Designing an antibody against RaiA

The surface covered by this antibody Fv spans helices, strands and loops of RaiA, a ribosome-associated translation inhibitor from a candidate division TA06 bacterium. All structures and outcomes here are predicted, and none comes from measurement.

Target: MKNKLELTARHFDLTDNIRDFVEKKLTKFDKHNKYIINMRMVLEQENNRNHVELTIKTRDTIFSSKDEGYDLYISIDNVVDKMHSQLFKHRELFETRRKSS

Starting design: VH: QVQLVQSGSEVKKPGASVKVSCKASGYTFKKYGISWVRQAPGQGLEWMGWIYPRLGITKYGNNLQGRVTVTTDTSTATAYMEVRSLTSDDTAVYYCARVDMSSDDYGFDVWGQGTLVTVSS VL: DVVMTQSPLSLPVTLGQPASISCRSSQSLLLRDGNNHLNWFQQRPGQSPRRLIYKASNRDSGVPDRFSGSGSGTTFTLKISRVEAEDVGIYYCMQPFDYRVTFGQGTKVEIK

Backbone model:
Amino acid sequence: MKNKLELTARHFDLTDNIRDFVEKKLTKFDKHNKYIINMRMVLEQENNRNHVELTIKTRDTIFSSKDEGYDLYISIDNVVDKMHSQLFKHRELFETRRKSS
Amino acid sequence: QVQLVQSGSEVKKPGASVKVSCKASGYTFKKYGISWVRQAPGQGLEWMGWIYPRLGITKYGNNLQGRVTVTTDTSTATAYMEVRSLTSDDTAVYYCARVDMSSDDYGFDVWGQGTLVTVSS
Amino acid sequence: DVVMTQSPLSLPVTLGQPASISCRSSQSLLLRDGNNHLNWFQQRPGQSPRRLIYKASNRDSGVPDRFSGSGSGTTFTLKISRVEAEDVGIYYCMQPFDYRVTFGQGTKVEIK
């Protein structure tokens, strides 16, 4: 999964702690590895504000989640959680349509 | 229903410590932060710090000079706040409040009933 | 830290008349999401604070519609269109979005 991740920081330096945290949080998508084409996370800091955007390209469509807040780790956790919910809902709807047909 | 129920009032001597508990019910404890706010008699609200149990993250106010520790016990859905090296200036009602770390306004939507801590010789 | 400044600090009001409380922040509370992250709280005598307004203008559940919030950037207002006896108490503005939460000094509303 981490080989499919592009992690970019704007206006600050990525630390090993931040990278390790992101990679650990993204392990929840390991079961979707064959479905996921790539992942991109952009981290941006501005005046004690953090902006985080996560984009996941899949075979079906592109999913996006974002968060803004005063703690970078909380914002990373929030975007990953939002993304997980989007992917779960999408897969559930796909499975429901198959059963109906 | 969402509730925060705090421990009872306390009387302490200067130099002692106090630990106030805040028991949460009616929601998934780990998914929300707990913030601590105090109010000295006749004074306004002063933020002390918060803890986010999901990530183990804490933040503290500047004016407490490292005397405050906030913790949680997720198995009992309880948050704790400890103030060390008490002085008479620490006499206040201490409140806990819930913080929605996933919302864009960070909440303070539910408050405990308050705990009076009196520091007197 | 973001400094929150309320005006007035004491507000005697006539029952049934409007009331207005101002709050000013030392930094803009407008985020890139287009929202102003400013909350208002009411503390009735002997009670815990209660949130009235979040994100400058949104009433919390169960808050009467006589309460309204407005403003943007660094200047915000809480209005009570018709003051009732139960509105007596202290009102606080608060910014939650800097990592150190700060409150205004409070505005004491009382019936004259």

Numbering runs sequentially along each chain, not by an antibody scheme. Binder residues are marked VH or VL; other residues belong to the target. Each variant is compared with the template, the best design so far.

VH Arg54 forms salt bridges with Asp77 and Asp81 but lies near Lys25 and Lys28. VH Met101 packs against Ile74, and its backbone hydrogen-bonds to Asn78. Do VH Arg54Lys and Met101Phe together improve or worsen predicted binding?

Result: An improvement, and the variant becomes the template. VH Lys54 keeps the salt bridges while avoiding the target's lysines, and VH Phe101 preserves the methionine's contacts. Less repulsion or better packing could be responsible.

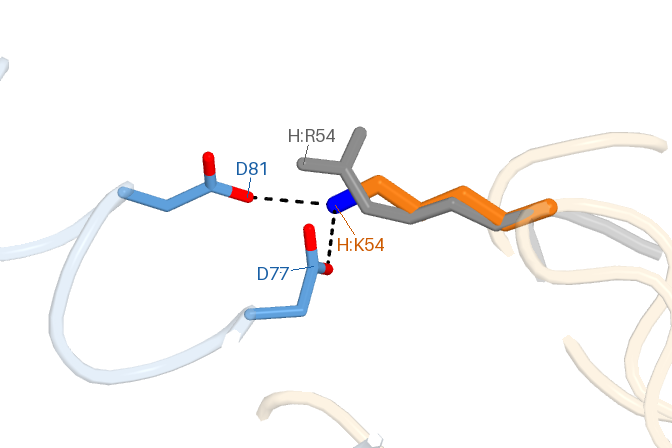
VH Arg54Lys beside Asp77 and Asp81, with the old side chain gray, the new one orange and target residues blue. The close-ups each come from a single predicted structure, whose polar contacts are dashed; a bond that most other predictions lack is treated as absent in the text.

VH Tyr52 rests on Ile74, and VH Leu55 on Ile74 and Asp77. Is modelled binding enhanced by VH Tyr52His with Leu55Ile?

Result: No, it is greatly diminished. Those contacts persist and VH Ile55 adds Tyr73, but VH Lys54 now approaches Lys25 and Lys28. That repulsion, or the smaller ring against Ile74, may contribute.

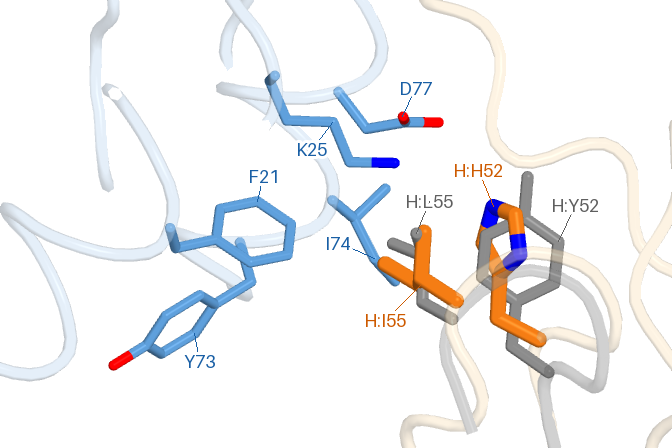
VH Tyr52His and Leu55Ile with Phe21, Tyr73, Ile74 and Asp77.

VH Tyr106 grazes Gly69 and Tyr70. VL Arg32 forms salt bridges with Glu44 and Glu46, and both packs against and hydrogen-bonds to His51 and Glu68. With VH Tyr106His and VL Arg32Lys, does the predicted hold change?

Result: Not really, so the template stays. VH His106 makes no lasting contact, and VL Lys32 loses the salt bridges and the His51 hydrogen bond. Perhaps positive charge near this acidic patch is enough.

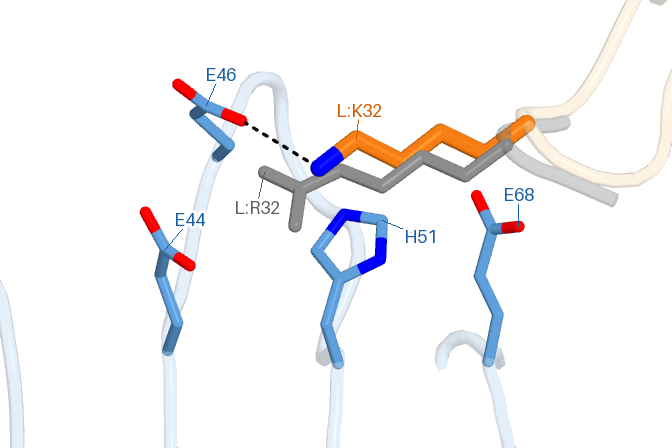
VL Arg32Lys with Glu44, Glu46, His51 and Glu68.

VH Phe108 has no stable contact with the target. Does VH Phe108Ile cost any predicted binding?

Result: No cost, but no gain to keep. The isoleucine also stays clear of the target.

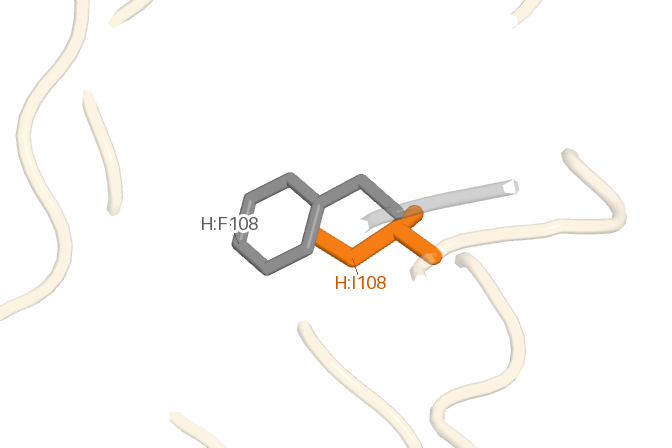
VH Phe108Ile, with no target residue near enough to draw.

VL Leu31 lies against Arg49 and Glu68, beside VL Arg32 and its salt bridges. Is VL Leu31Trp with Arg32Ser a predicted improvement or a regression?

Result: A regression. VL Trp31 adds Gly69, and VL Ser32 hydrogen-bonds to His51 and Glu68, but the salt bridges vanish. Lost charge is a plausible cause, though the bulky tryptophan may share the blame.

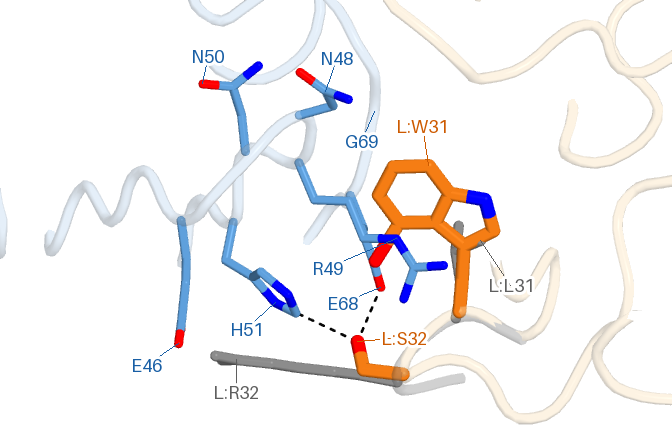
VL Leu31Trp and Arg32Ser with Glu46, Arg49, His51, Glu68 and Gly69.

VL Phe97 packs against Arg49. Does VL Phe97Leu enhance computed binding?

Result: No, it is essentially unaltered, and the phenylalanine stays. The leucine leaves Arg49 and only brushes Tyr70, suggesting that the ring's packing adds little.

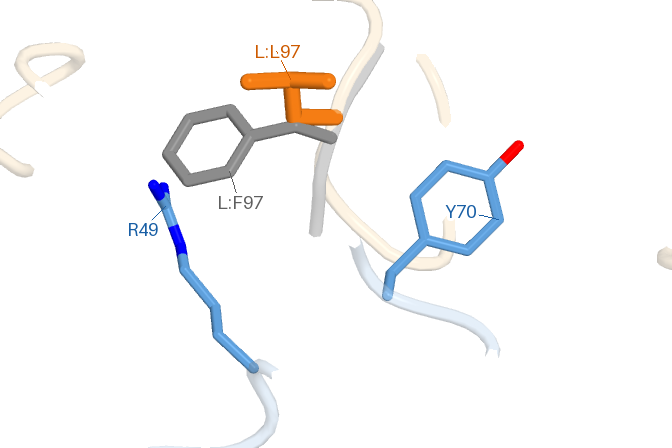
VL Phe97Leu with Arg49 and Tyr70.

VH Trp50 hydrogen-bonds to Tyr70 and packs against it and Ile74. If we swap in VH Trp50Arg, is the binder expected to hold on differently?

Result: Yes, it loses hold. The arginine finds no steady partner, and the salt bridge from VH Lys59 to Asp71 disappears too. A flexible, charged chain probably cannot replace a broad ring on this hydrophobic patch.

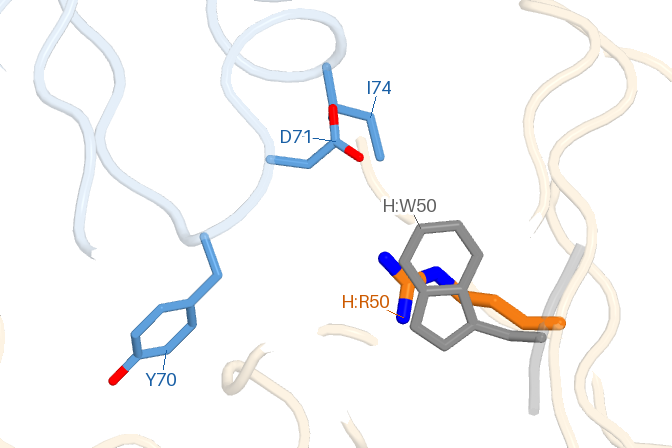
VH Trp50Arg with Tyr70, Asp71 and Ile74.

VL Arg32 pairs with Glu44 and Glu46, while VL Asp98 lightly touches Asn48, Arg49 and Tyr70. Do VL Arg32Tyr and Asp98Asn cost anything in the model?

Result: Yes, binding weakens. VL Tyr32 hydrogen-bonds to Glu46 but cannot form salt bridges, VL Asn98 loses touch with Arg49, and VL Asp33 sits near the like-charged Glu68. Charge at VL 32 again seems useful, although neither mutation is tested alone.

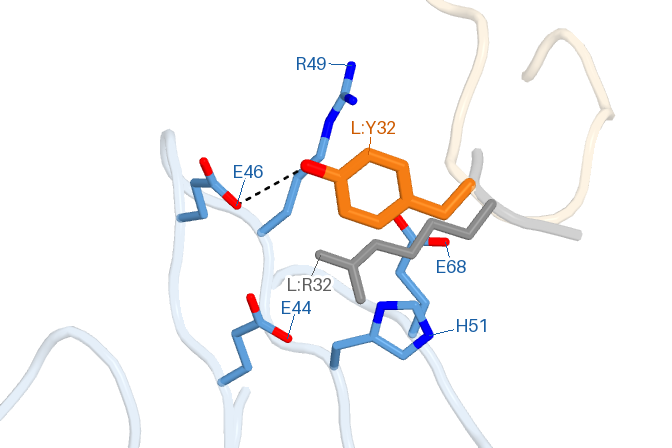
VL Arg32Tyr with Glu44, Glu46, His51 and Glu68.

VL Phe97 leans on Arg49, and VL Tyr99 skims Tyr70. Do VL Phe97Ile and Tyr99Val improve or worsen predicted binding?

Result: Neither; the variant performs on par and is set aside. VL Ile97 makes a backbone hydrogen bond to Arg49 and VL Val99 packs against Tyr70, while VL Asp33 nears Glu68. These small shifts may cancel.

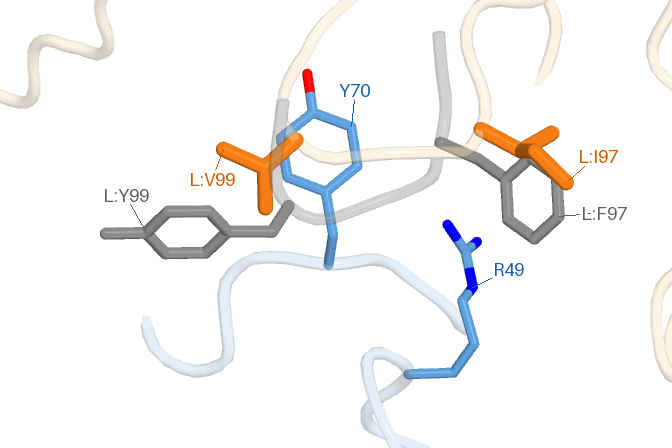
VL Phe97Ile and Tyr99Val with Arg49 and Tyr70.

VH Tyr52 sits against Ile74. Is modelled binding enhanced by VH Tyr52Phe?

Result: No, it is diminished. The phenylalanine still packs on Ile74, so the contacts do not explain the loss. The missing hydroxyl appears to matter, perhaps by supporting the binder's own loop.

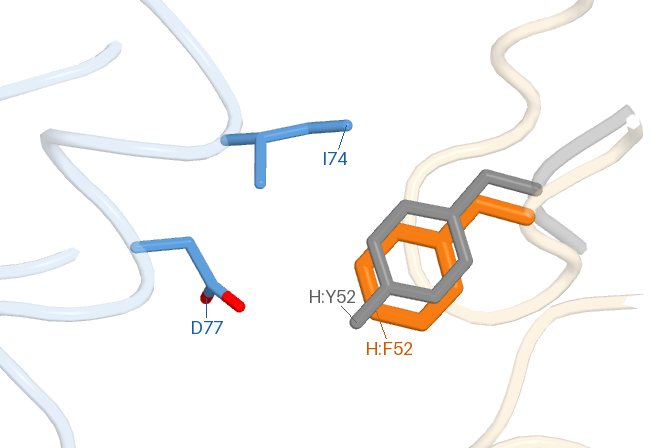
VH Tyr52Phe with Ile74 and Asp77.

At the same contact with Ile74, does VH Tyr52Ile alter the predicted hold?

Result: Yes, it loses hold badly. The complex cannot be modelled with confidence, so no new contacts can be trusted. Taken with histidine and phenylalanine, this suggests a need for both tyrosine's ring and its hydroxyl.

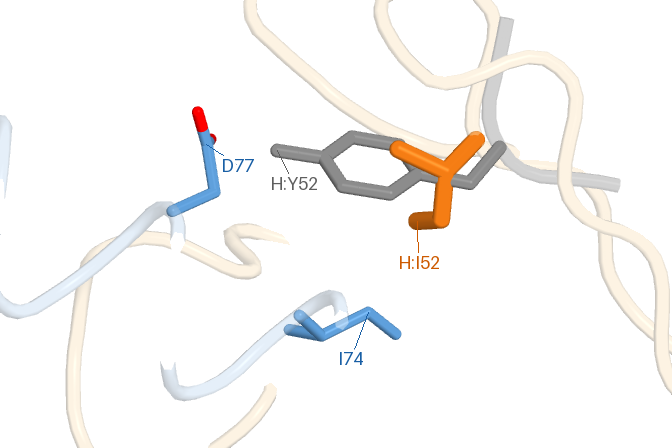
VH Tyr52Ile with Ile74 and Asp77.

VL His37 makes no lasting contact with the target. Does VL His37Ala carry a predicted cost?

Result: No, it gains binding and becomes the template. The alanine also stays off the target, but VH Phe101 now reaches Tyr70, while VL Leu31 stops packing on Arg49 and VL Arg32 on Glu68. The smaller side chain may let nearby loops settle differently.

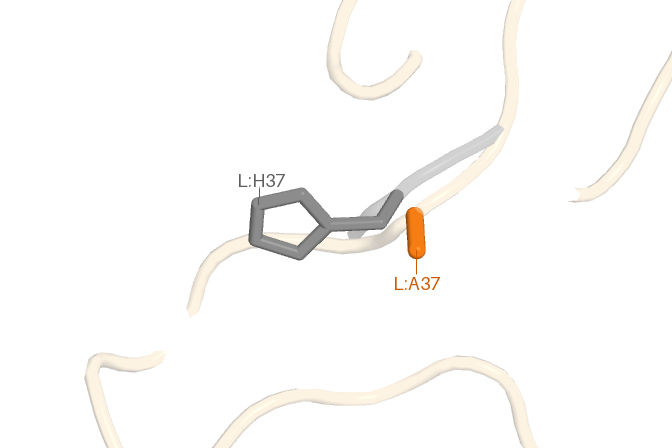
VL His37Ala, with no target residue near enough to draw.

Neither VH Phe108 nor VL Arg100 steadily touches the target. Is VH Phe108Ile with VL Arg100Pro a computed improvement or a regression?

Result: An improvement, and both mutations enter the template. Neither new residue touches the target, but VH Tyr106 gains packing on Ile74 as VH Phe101 leaves Tyr70. VH Phe108Ile alone was neutral on an earlier template, which points to the proline, perhaps stiffening its loop, or to the combination.

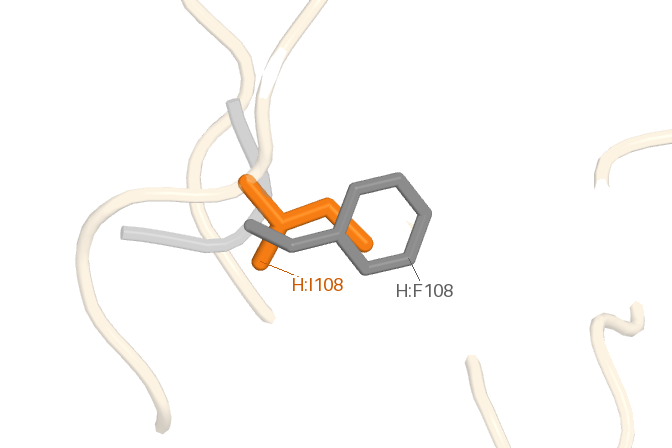
VH Phe108Ile, with no target residue within drawing range.

VL Asp98 brushes Asn48, Arg49 and Tyr70, and VL Tyr99 now packs against Tyr70. Do VL Asp98Met and Tyr99Met enhance predicted binding?

Result: No, it is essentially unaltered, and the template stands. VL Met98 packs against Asn48 and Arg49, VL Met99 keeps Tyr70, and VH Tyr106 adds Gly69. Extra packing here seems to buy little.

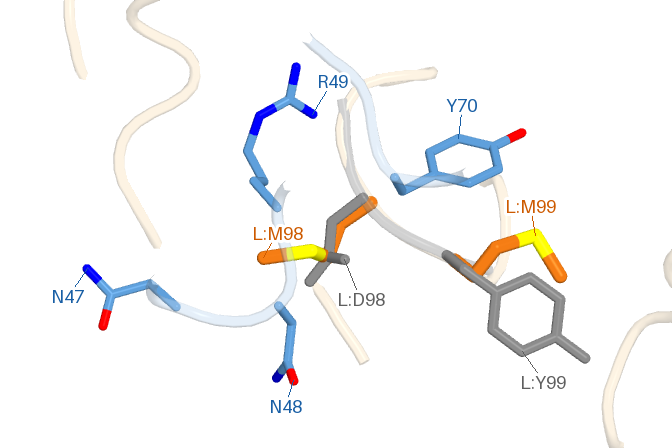
VL Asp98Met and Tyr99Met with Asn48, Arg49 and Tyr70.

VH Tyr106 now lies against Tyr70 and Ile74. With VH Tyr106Phe, is the binder expected to hold on differently?

Result: Not really, and the tyrosine stays. The phenylalanine keeps the same contacts, so this hydroxyl seems dispensable.

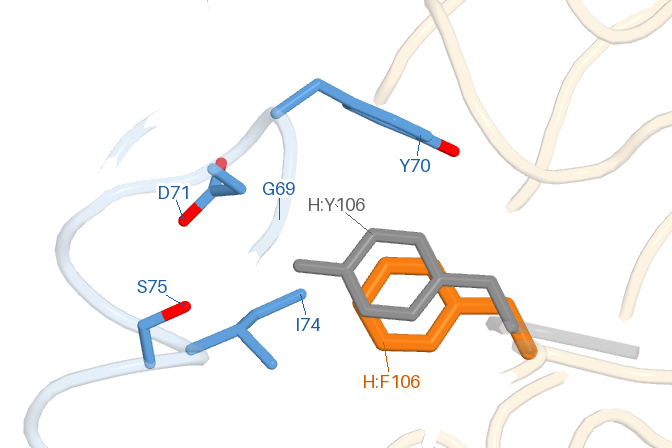
VH Tyr106Phe with Gly69, Tyr70 and Ile74.

The best design carries VH Arg54Lys, Met101Phe and Phe108Ile with VL His37Ala and Arg100Pro. It is predicted to bind far better than the start, through a confidently modelled interface.

Final design: VH: QVQLVQSGSEVKKPGASVKVSCKASGYTFKKYGISWVRQAPGQGLEWMGWIYPKLGITKYGNNLQGRVTVTTDTSTATAYMEVRSLTSDDTAVYYCARVDFSSDDYGIDVWGQGTLVTVSS VL: DVVMTQSPLSLPVTLGQPASISCRSSQSLLLRDGNNALNWFQQRPGQSPRRLIYKASNRDSGVPDRFSGSGSGTTFTLKISRVEAEDVGIYYCMQPFDYPVTFGQGTKVEIK

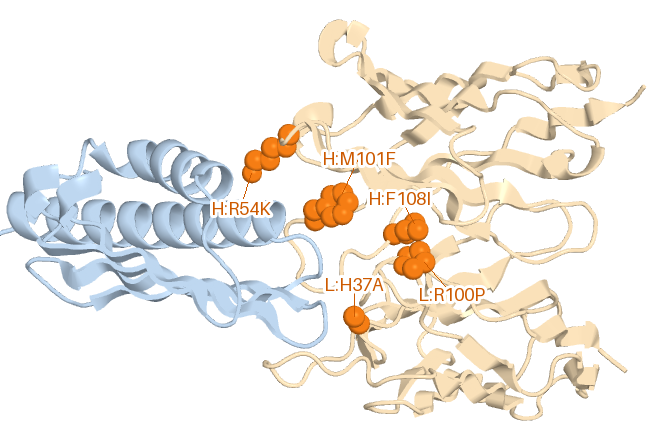
The final complex, with the target pale blue, the binder pale orange and mutated side chains as orange spheres.

The predictions favor aromatic cover over Tyr70 and Ile74, above all from VH Trp50 and Tyr52, with VH Phe101, Tyr106 and the aliphatic VH Leu55 alongside. They favor positive charges facing the acidic patches: VH Lys54 at Asp77 and Asp81, VH Lys59 at Asp71, and VL Arg32, or possibly lysine, at Glu44 and Glu46. VL 97 to 99 tolerate several hydrophobic side chains, and away from the target the favored design has a small residue at VL 37 and proline at VL 100. The models argue against replacing VH Trp50 or Tyr52 and, less firmly, against neutralizing VL 32 or bringing positive charge near Lys25 and Lys28.